The target is an Immunity protein 45 domain-containing protein from Hyphomicrobiales, possibly just one domain of it.

Target sequence: MSLIRLADWPDSMIYTGMRLRFPAILPYEDWVEFMLVVIPDQENALLVATGYKAGRIPQVLPPDAGPTGAVSCKWLMENWTKWVFPSTPPEQVWVVPAADPPSAAQ

Starting antibody Fv, with each chain numbered sequentially: VH: QVQLVQSGAEVAKPGTSVKLSCKASGYTFTDYYIQWVKQRPGQGLEWIGTISPKTGMAGYAQKFQGKATLTADKSSKTVYMHLSSLASEDSAVYYCARGELRDKDGFGYWGQGTSVTVSS VL: DIVMTQSHLSMSTSLGDPVSITCKASQDIYDDLAWYQQKPGQSPRRLIYSATKRSIGVPDRFTGSGAGTDFTFTISSVQAEDLAVYYCQQLLTLPFTFGGGTKLEIK

Here is the predicted structure of the unmutated complex.
């Protein structure tokens, strides 16, 4: 798979359904993916997409991270260790695109 | 039987550093993370960080970034915590602890604690 | 960071009475919560994990309840040896923050 690092992502934003994949430690496995989601009150959050904590939301992001449904790549790079996961520098994070819709007709 | 035995009490001058140890026995050392917890006199428990003895990867609470450094030695089954630039607020008891296989189980095994006193 | 709040710094009770200690998380932490007992001069001891499960060797009078943001630790009939400080801890994500502690005292 040819993934792009968060630091090199060509868009300024990460959108809902995209995942951030990174090497981790407790409470996660050796690698974890967090998916960008929107939760009640139009807040951006990161949902664990992998492993035995899958489906849980460890992080509810502040409004300055981005508008509802999108989070700034710059904000993520600057705030990663404080807001997302302290043991992993943001330079080690990969962006996993959202899957295409199954009915995507030509 | 799982045991975590910590090094003896330390008295240090401000601006110096100290290295505390936590020797593990009674289980496979590399299978479990070791946690470190600070407690100032008459105060609550404060999580410092964790280390994988298998990989050497560590994670720290932001407050302890640059203050505490965790390392592990597989051959001696010992985890170390280095505290730098000691100040009076670093005077505390420091515990090492181990969880079970899953993180949500908390810390079931604790060392006896090491007292650090920073005084001139 | 997830903030864990124990609103009471201390609580007084009588031997044999029930007591409940509360812990509130700043966000939903599901059941990723542990309770610890620390007697004077001793290391902490885990009593409850996964919000409701007793550690091996912990007496039945100790129970944990709750999920999400609101958690309760209950001693059904306080014994003299239960005089301690009690802490909650979240284990959803790093840093694994503790509550401030609640000291249990006998009247």
């Amino acid at each position: 798979m040819s993934l792009i690092r968060l630091a090199d992502w060509p868009d300024s934003m990460i959108y809902t359904g995209m995942r951030l994949r990174f090497p981790a430690i407790l409470p996660y496995e050796d690698w974890v993916e967090f998916m960008l989601v929107v939760i009640p009150d139009q807040e951006n959050a990161l949902l664990v997409a992998t492993g035995y904590k899958a489906g849980r939301i460890p992080q509810v992001l502040p409004p300055d991270a981005g508008p509802t449904g999108a989070v700034s790549c710059k904000w993520l790079m600057e705030n990663w260790t404080k807001w997302v996961f302290p043991s992993t520098p943001p330079e080690q994070v990969w962006v996993v695109p959202a899957a295409d819709p199954p009915s995507a007709a030509q | 039987q799982v045991q975590l035995v910590q090094s003896g009490a330390e008295v240090a001058k401000p601006g110096t550093s100290v290295k505390l140890s936590c020797k593990a026995s009674g289980y496979t050392f590399t299978d479990y993370y070791i946690q470190w917890v600070k407690q100032r006199p008459g105060q609550g428990l404060e999580w410092i960080g964790t280390i994988s003895p298998k990989t050497g990867m560590a994670g720290y609470a932001q407050k302890f970034q640059g203050k505490a450094t965790l390392t592990a030695d597989k051959s001696s089954k010992t985890v170390y915590m280095h505290l730098s630039s000691l100040a009076s607020e670093d005077s505390a008891v420091y515990y090492c602890a181990r969880g079970e296989l899953r993180d949500k189980d908390g810390f079931g095994y604790w060392g006896q604690g090491t007292s650090v006193t920073v005084s001139s | 960071d997830i903030v864990m709040t124990q609103s009471h710094l201390s609580m007084s009770t009588s031997l044999g009475d029930p007591v409940s200690i509360t812990c509130k998380a700043s966000q939903d932490i599901y059941d990723d919560l542990a309770w610890y007992q620390q007697k004077p001069g001793q290391s902490p001891r885990r009593l409850i994990y996964s919000a409701t499960k007793r550690s091996i060797g912990v007496p039945d009078r100790f129970t944990g309840s709750g999920a999400g943001t609101d958690f309760t630790f209950t001693i059904s009939s306080v014994q003299a040896e239960d005089l301690a400080v009690y802490y909650c801890q979240q284990l959803l994500t790093l840093p694994f923050t503790f509550g401030g502690g609640t000291k249990l005292e006998i009247k």

The target's site is mostly loops, spanning P23 to D30, Y52 to Q59 and F85 to T88. Binder residues are labelled heavy or light, and all others belong to the target. Every structure and binding outcome here is a computer prediction, not a measurement.

What do heavy G59L, heavy D103L and light F96V do to the starting design? Heavy G59 grazes I25 and S87, heavy D103 rests on P27 and forms a salt bridge with K53, and light F96 packs against L26 and P27.

Result: They are predicted to destabilize the complex severely, leaving no reliable pose. Leucine cannot pair with K53, which may contribute, but any of the replacements could be responsible.

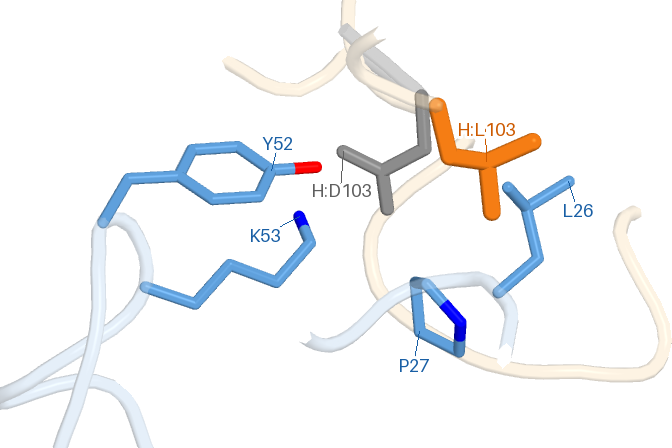
Heavy D103L near target L26, P27, Y52 and K53, with the old side chain gray, the new one orange and the target blue. In every panel, a dashed line is a polar contact in that particular model; the text counts only contacts that most of the models share.

What about heavy D103V with light L92V? Heavy D103 pairs with K53, and light L92 in CDR-L3 lies against R56 and P58.

Result: The modelled interaction gets much weaker, again without a dependable pose. Both candidates so far remove the aspartate, hinting that its charge matters here, though neither isolates it.

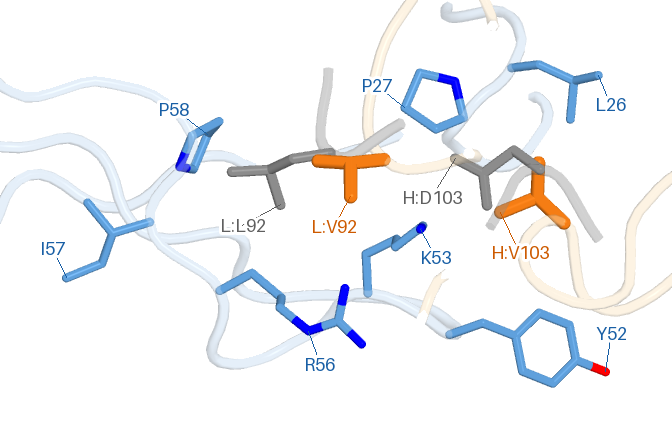
Heavy D103V and light L92V near target P27, K53, R56 and P58.

How do heavy G59S and heavy R102N fare? The glycine only brushes I25 and S87, while the CDR-H3 arginine leans on Y52.

Result: The pair is predicted to destabilize the complex. The serine hydrogen-bonds to S87 and the asparagine still meets Y52, but light T93 loses Y28 and P58, and light L94 loses F85. Those CDR-L3 losses may outweigh the new bond.

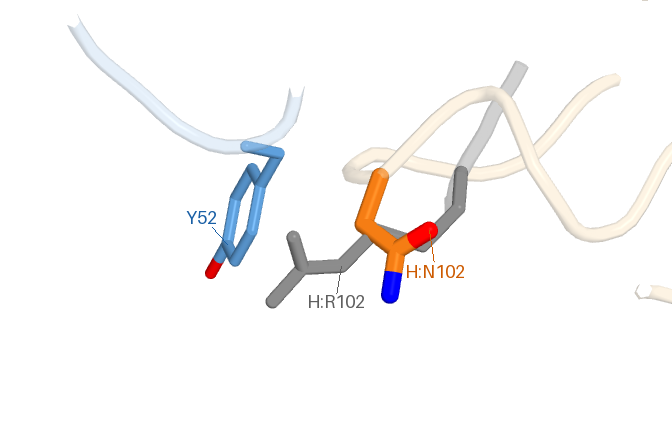
Heavy R102N beside target Y52.

Suppose heavy R102N, at the Y52 contact, comes with heavy F107R, where the phenylalanine has no steady target contact?

Result: The modelled interaction is essentially unchanged. The asparagine keeps Y52 and the new arginine finds no partner. Gains elsewhere, including a heavy K54 salt bridge with D30, seem to offset lost light-chain hydrogen bonds to K53 and Y28.

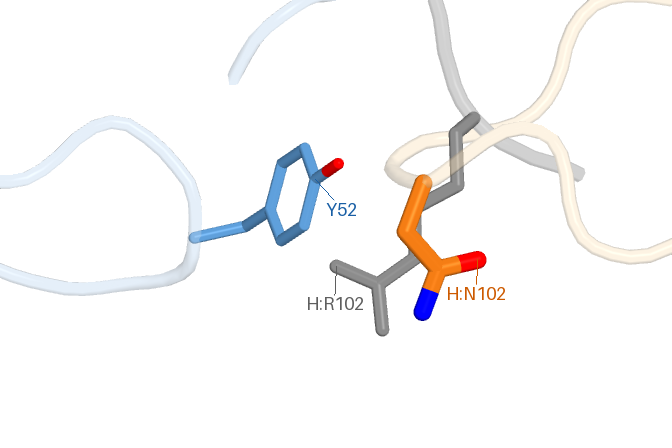
Heavy R102N and target Y52.

What if heavy R102N is combined with light L91F? Heavy R102 touches Y52, and light L91 hydrogen-bonds to K53 through its backbone.

Result: Predicted stability holds level. The asparagine only skims Y52, but heavy K104 now packs there. The bond to K53 survives, plausibly because it needs no particular side chain.

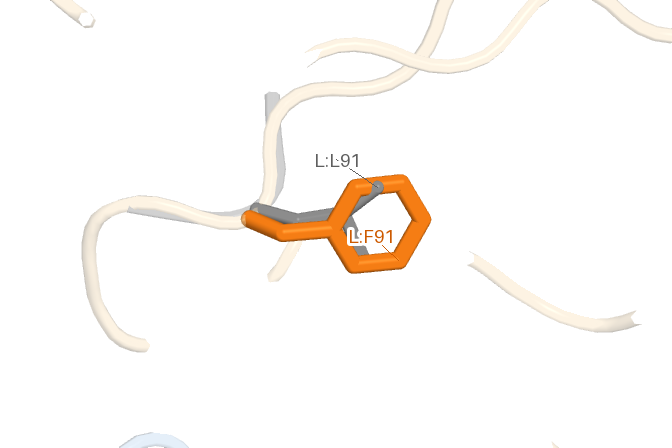
Light L91F, with no target residue close enough to be drawn.

And heavy R102K with light L91F, at those same contacts with Y52 and K53?

Result: Again the modelled interaction hardly moves. The lysine merely brushes L26, heavy K104 takes over Y52, and the backbone bond persists. Heavy position 102 appears tolerant, and the starting design remains the best so far.

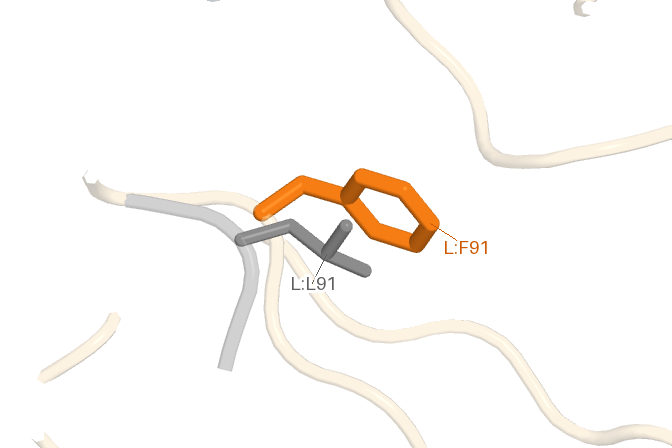
Light L91F, shown without target residues because none is near enough.

What follows from light K53D, L91F and F96L? Light K53 in CDR-L2 has no steady contact, light L91 bonds to target K53, and light F96 covers L26 and P27.

Result: The trio is predicted to stabilize the complex and becomes the best design so far. The backbone bond stays and the smaller leucine keeps P27. Heavy T50 reaches L26, heavy M57 reaches P23, heavy K54 pairs with D30, and heavy K104 no longer crowds the like-charged R56. The aspartate makes no steady contact, so the gain may reflect a resettled interface, with no single replacement shown to cause it.

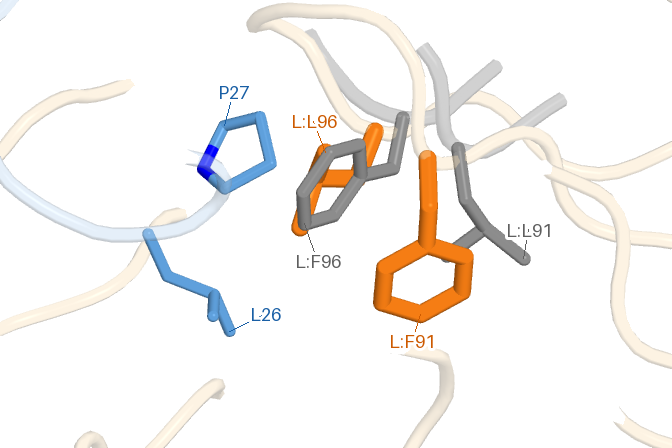
Light F96L and L91F with target L26 and P27.

From this design, what do heavy S52D, light Q27I and light Y30R do? Heavy S52 grazes I25. Light Q27 hydrogen-bonds to the P58 backbone, and light Y30 to the I57 backbone while packing on R56.

Result: The modelled interaction gets weaker. The isoleucine packs against P58 and the arginine bonds to the G55 backbone, but both original bonds go. The aspartate sits near D30 and the arginine near R56, so repulsion between like charges is a likely cost.

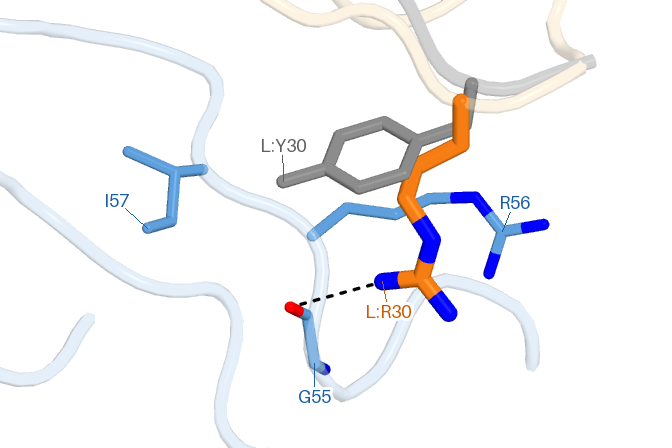
Light Y30R with target G55, R56 and I57.

How do heavy R102K, light L92V and light L96F compare? Heavy R102 now just skims Y52, and light L96 touches P27. Light L92 packs against R56 and P58, and its backbone bonds to Y28.

Result: A large destabilization is predicted. The lysine changes little and the phenylalanine regains L26, but the valine loses all of leucine's firm contacts. Since the other two residues were tolerated earlier, the shorter side chain at light 92 is the main suspect.

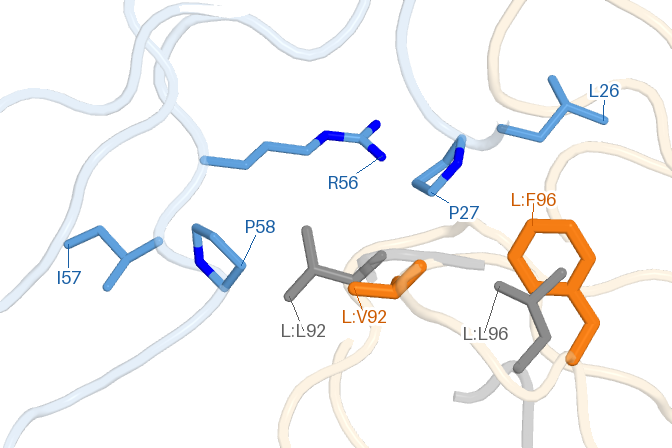
Light L92V and L96F with target L26, P27, R56 and P58.

What happens with heavy G59S and heavy F107V? The glycine brushes I25 and S87, and the phenylalanine now packs against L26.

Result: The modelled interaction gets stronger, making this the best design so far. The serine only grazes the target and the valine has no steady contact. However, heavy Y33 bonds to the Y28 backbone, heavy S52 meets I25, and heavy L101 meets P27, while light T93 and L94 shed some contacts. Removing the ring may let the heavy loops settle, though the pair's effects cannot be separated.

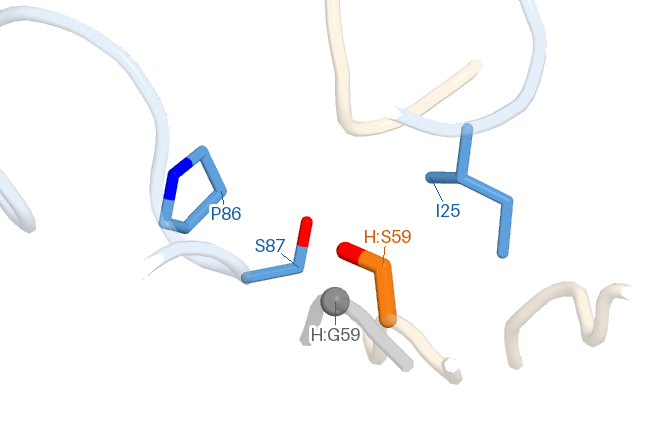
Heavy G59S with target I25, P86 and S87.

Building on that, what of light Q27M and L92N? The glutamine bonds to the P58 backbone, and the leucine holds Y28, R56 and P58.

Result: These are predicted to destabilize the complex greatly. Methionine loses the hydrogen bond, and asparagine only brushes P27 and Y28. A small polar side chain probably cannot replace leucine's greasy fit against proline and the arginine's stem.

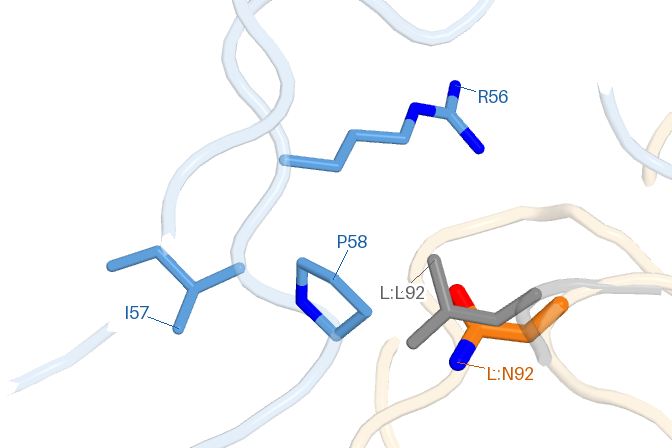
Light L92N with target R56, I57 and P58.

What is the effect of heavy Y33F, heavy S52A and light L92F? Heavy Y33 packs on I25 and L26 and hydrogen-bonds to D30 and the Y28 backbone. Heavy S52 touches I25, and light L92 holds Y28, R56 and P58.

Result: The modelled interaction weakens sharply. All three positions keep their packing, but their hydrogen bonds vanish, and heavy L101 loses P27 and Y28. The missing tyrosine hydroxyl is a plausible cause, as is the bulkier ring at light 92.

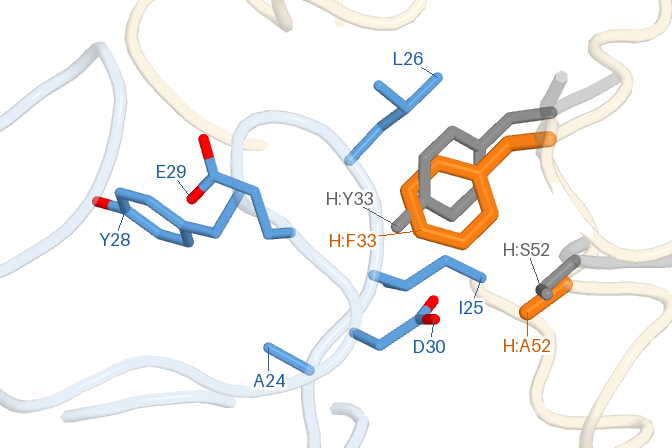
Heavy Y33F and S52A with target I25, L26, Y28 and D30.

Where do light Y30G and L94T lead? The tyrosine engages R56 and the I57 backbone, and the leucine nestles among P27, F85 and P86.

Result: The complex is predicted to be far less stable. Glycine makes no steady contact, and threonine only skims the nonpolar patch. Each replacement removes buried surface, so both may contribute.

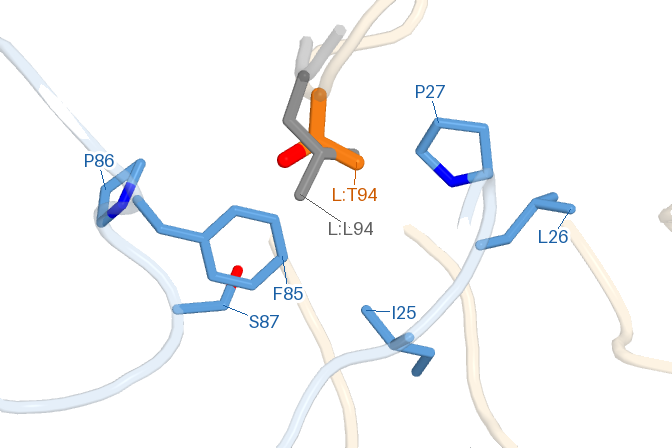
Light L94T with target L26, P27, F85 and P86.

What about heavy I51F, heavy L101I and light Y30L? Heavy I51 grazes I25, heavy L101 packs against P27, Y28, E29 and Y52, and light Y30 engages R56 and I57.

Result: The modelled interaction gets weaker. The phenylalanine still only grazes I25, and the leucine keeps R56 but cannot bond to I57. The isoleucine has no steady contact, suggesting that branching nearer the backbone fits poorly here.

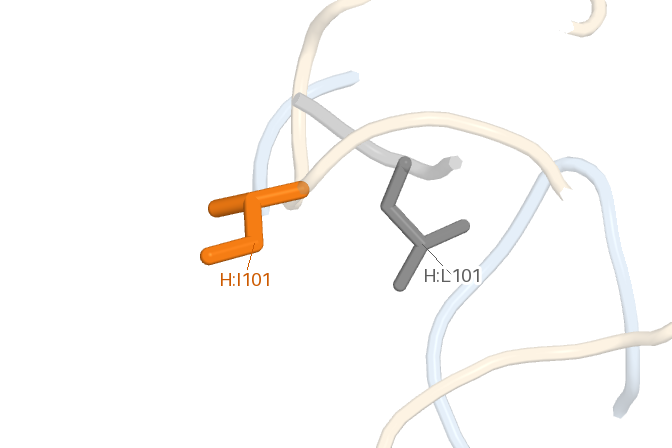
Heavy L101I, with the old binder laid onto the new pose and no target residue close enough to be drawn.

How do heavy K104E and light T93I fare? The lysine has no steady contact, and the threonine brushes P27 and P58.

Result: Together they are predicted to stabilize the complex, and both are kept. The isoleucine packs against P58, a good nonpolar match. The glutamate has no steady partner, although its charge may suit the positive region around K53 and R56.

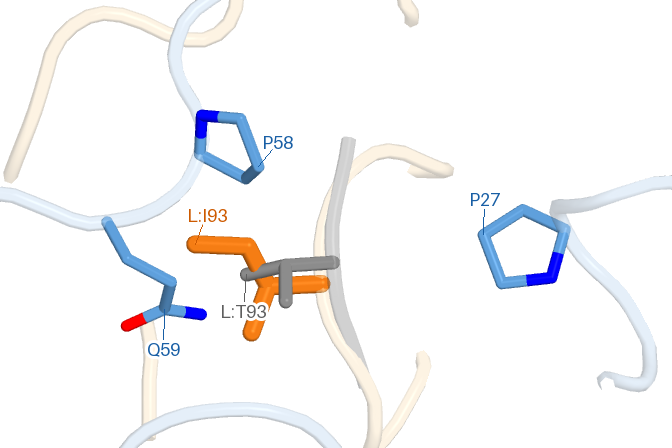
Light T93I with target P27, P58 and Q59.

This candidate is the best overall, with a confidently modelled interface and a predicted interaction much stronger than at the start. It carries heavy G59S, K104E and F107V, and light K53D, L91F, T93I and F96L.

Final sequence: VH: QVQLVQSGAEVAKPGTSVKLSCKASGYTFTDYYIQWVKQRPGQGLEWIGTISPKTGMASYAQKFQGKATLTADKSSKTVYMHLSSLASEDSAVYYCARGELRDEDGVGYWGQGTSVTVSS VL: DIVMTQSHLSMSTSLGDPVSITCKASQDIYDDLAWYQQKPGQSPRRLIYSATDRSIGVPDRFTGSGAGTDFTFTISSVQAEDLAVYYCQQFLILPLTFGGGTKLEIK

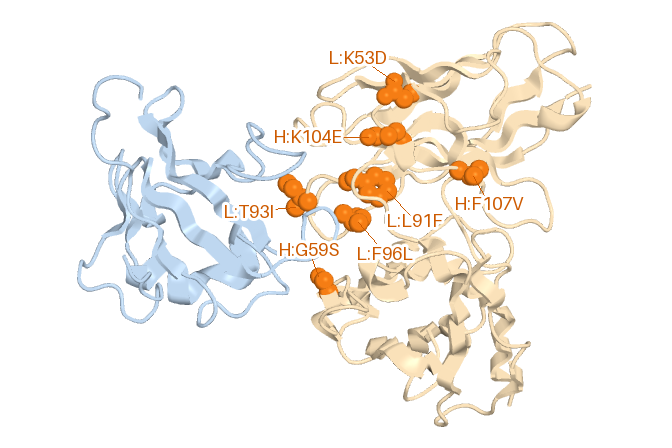
The final complex, with the target pale blue, the binder pale orange and side chains that differ from the start as orange spheres.

The predictions favor a nonpolar CDR-L3: leucine at light 92 against R56 and P58, isoleucine at light 93 on P58, and leucines at light 94 and 96 around L26, P27, F85 and P86. Heavy M57 covers P23 to I25, and heavy L101 covers P27 to E29 and Y52. Tyrosines at heavy 33 and light 30 supply both packing and hydrogen bonds. Charges should be complementary, with light D31 and D32 facing the target's K53 and R56 patch and heavy K54 facing D30.

Light 91 and heavy 102 appear more flexible. The predictions argue against replacing light L92, shrinking light L94, changing heavy L101 to isoleucine, stripping the tyrosine hydroxyls, making heavy D103 nonpolar, or putting like charges beside D30 or R56. Because replacements always came in groups, each preference remains an inference.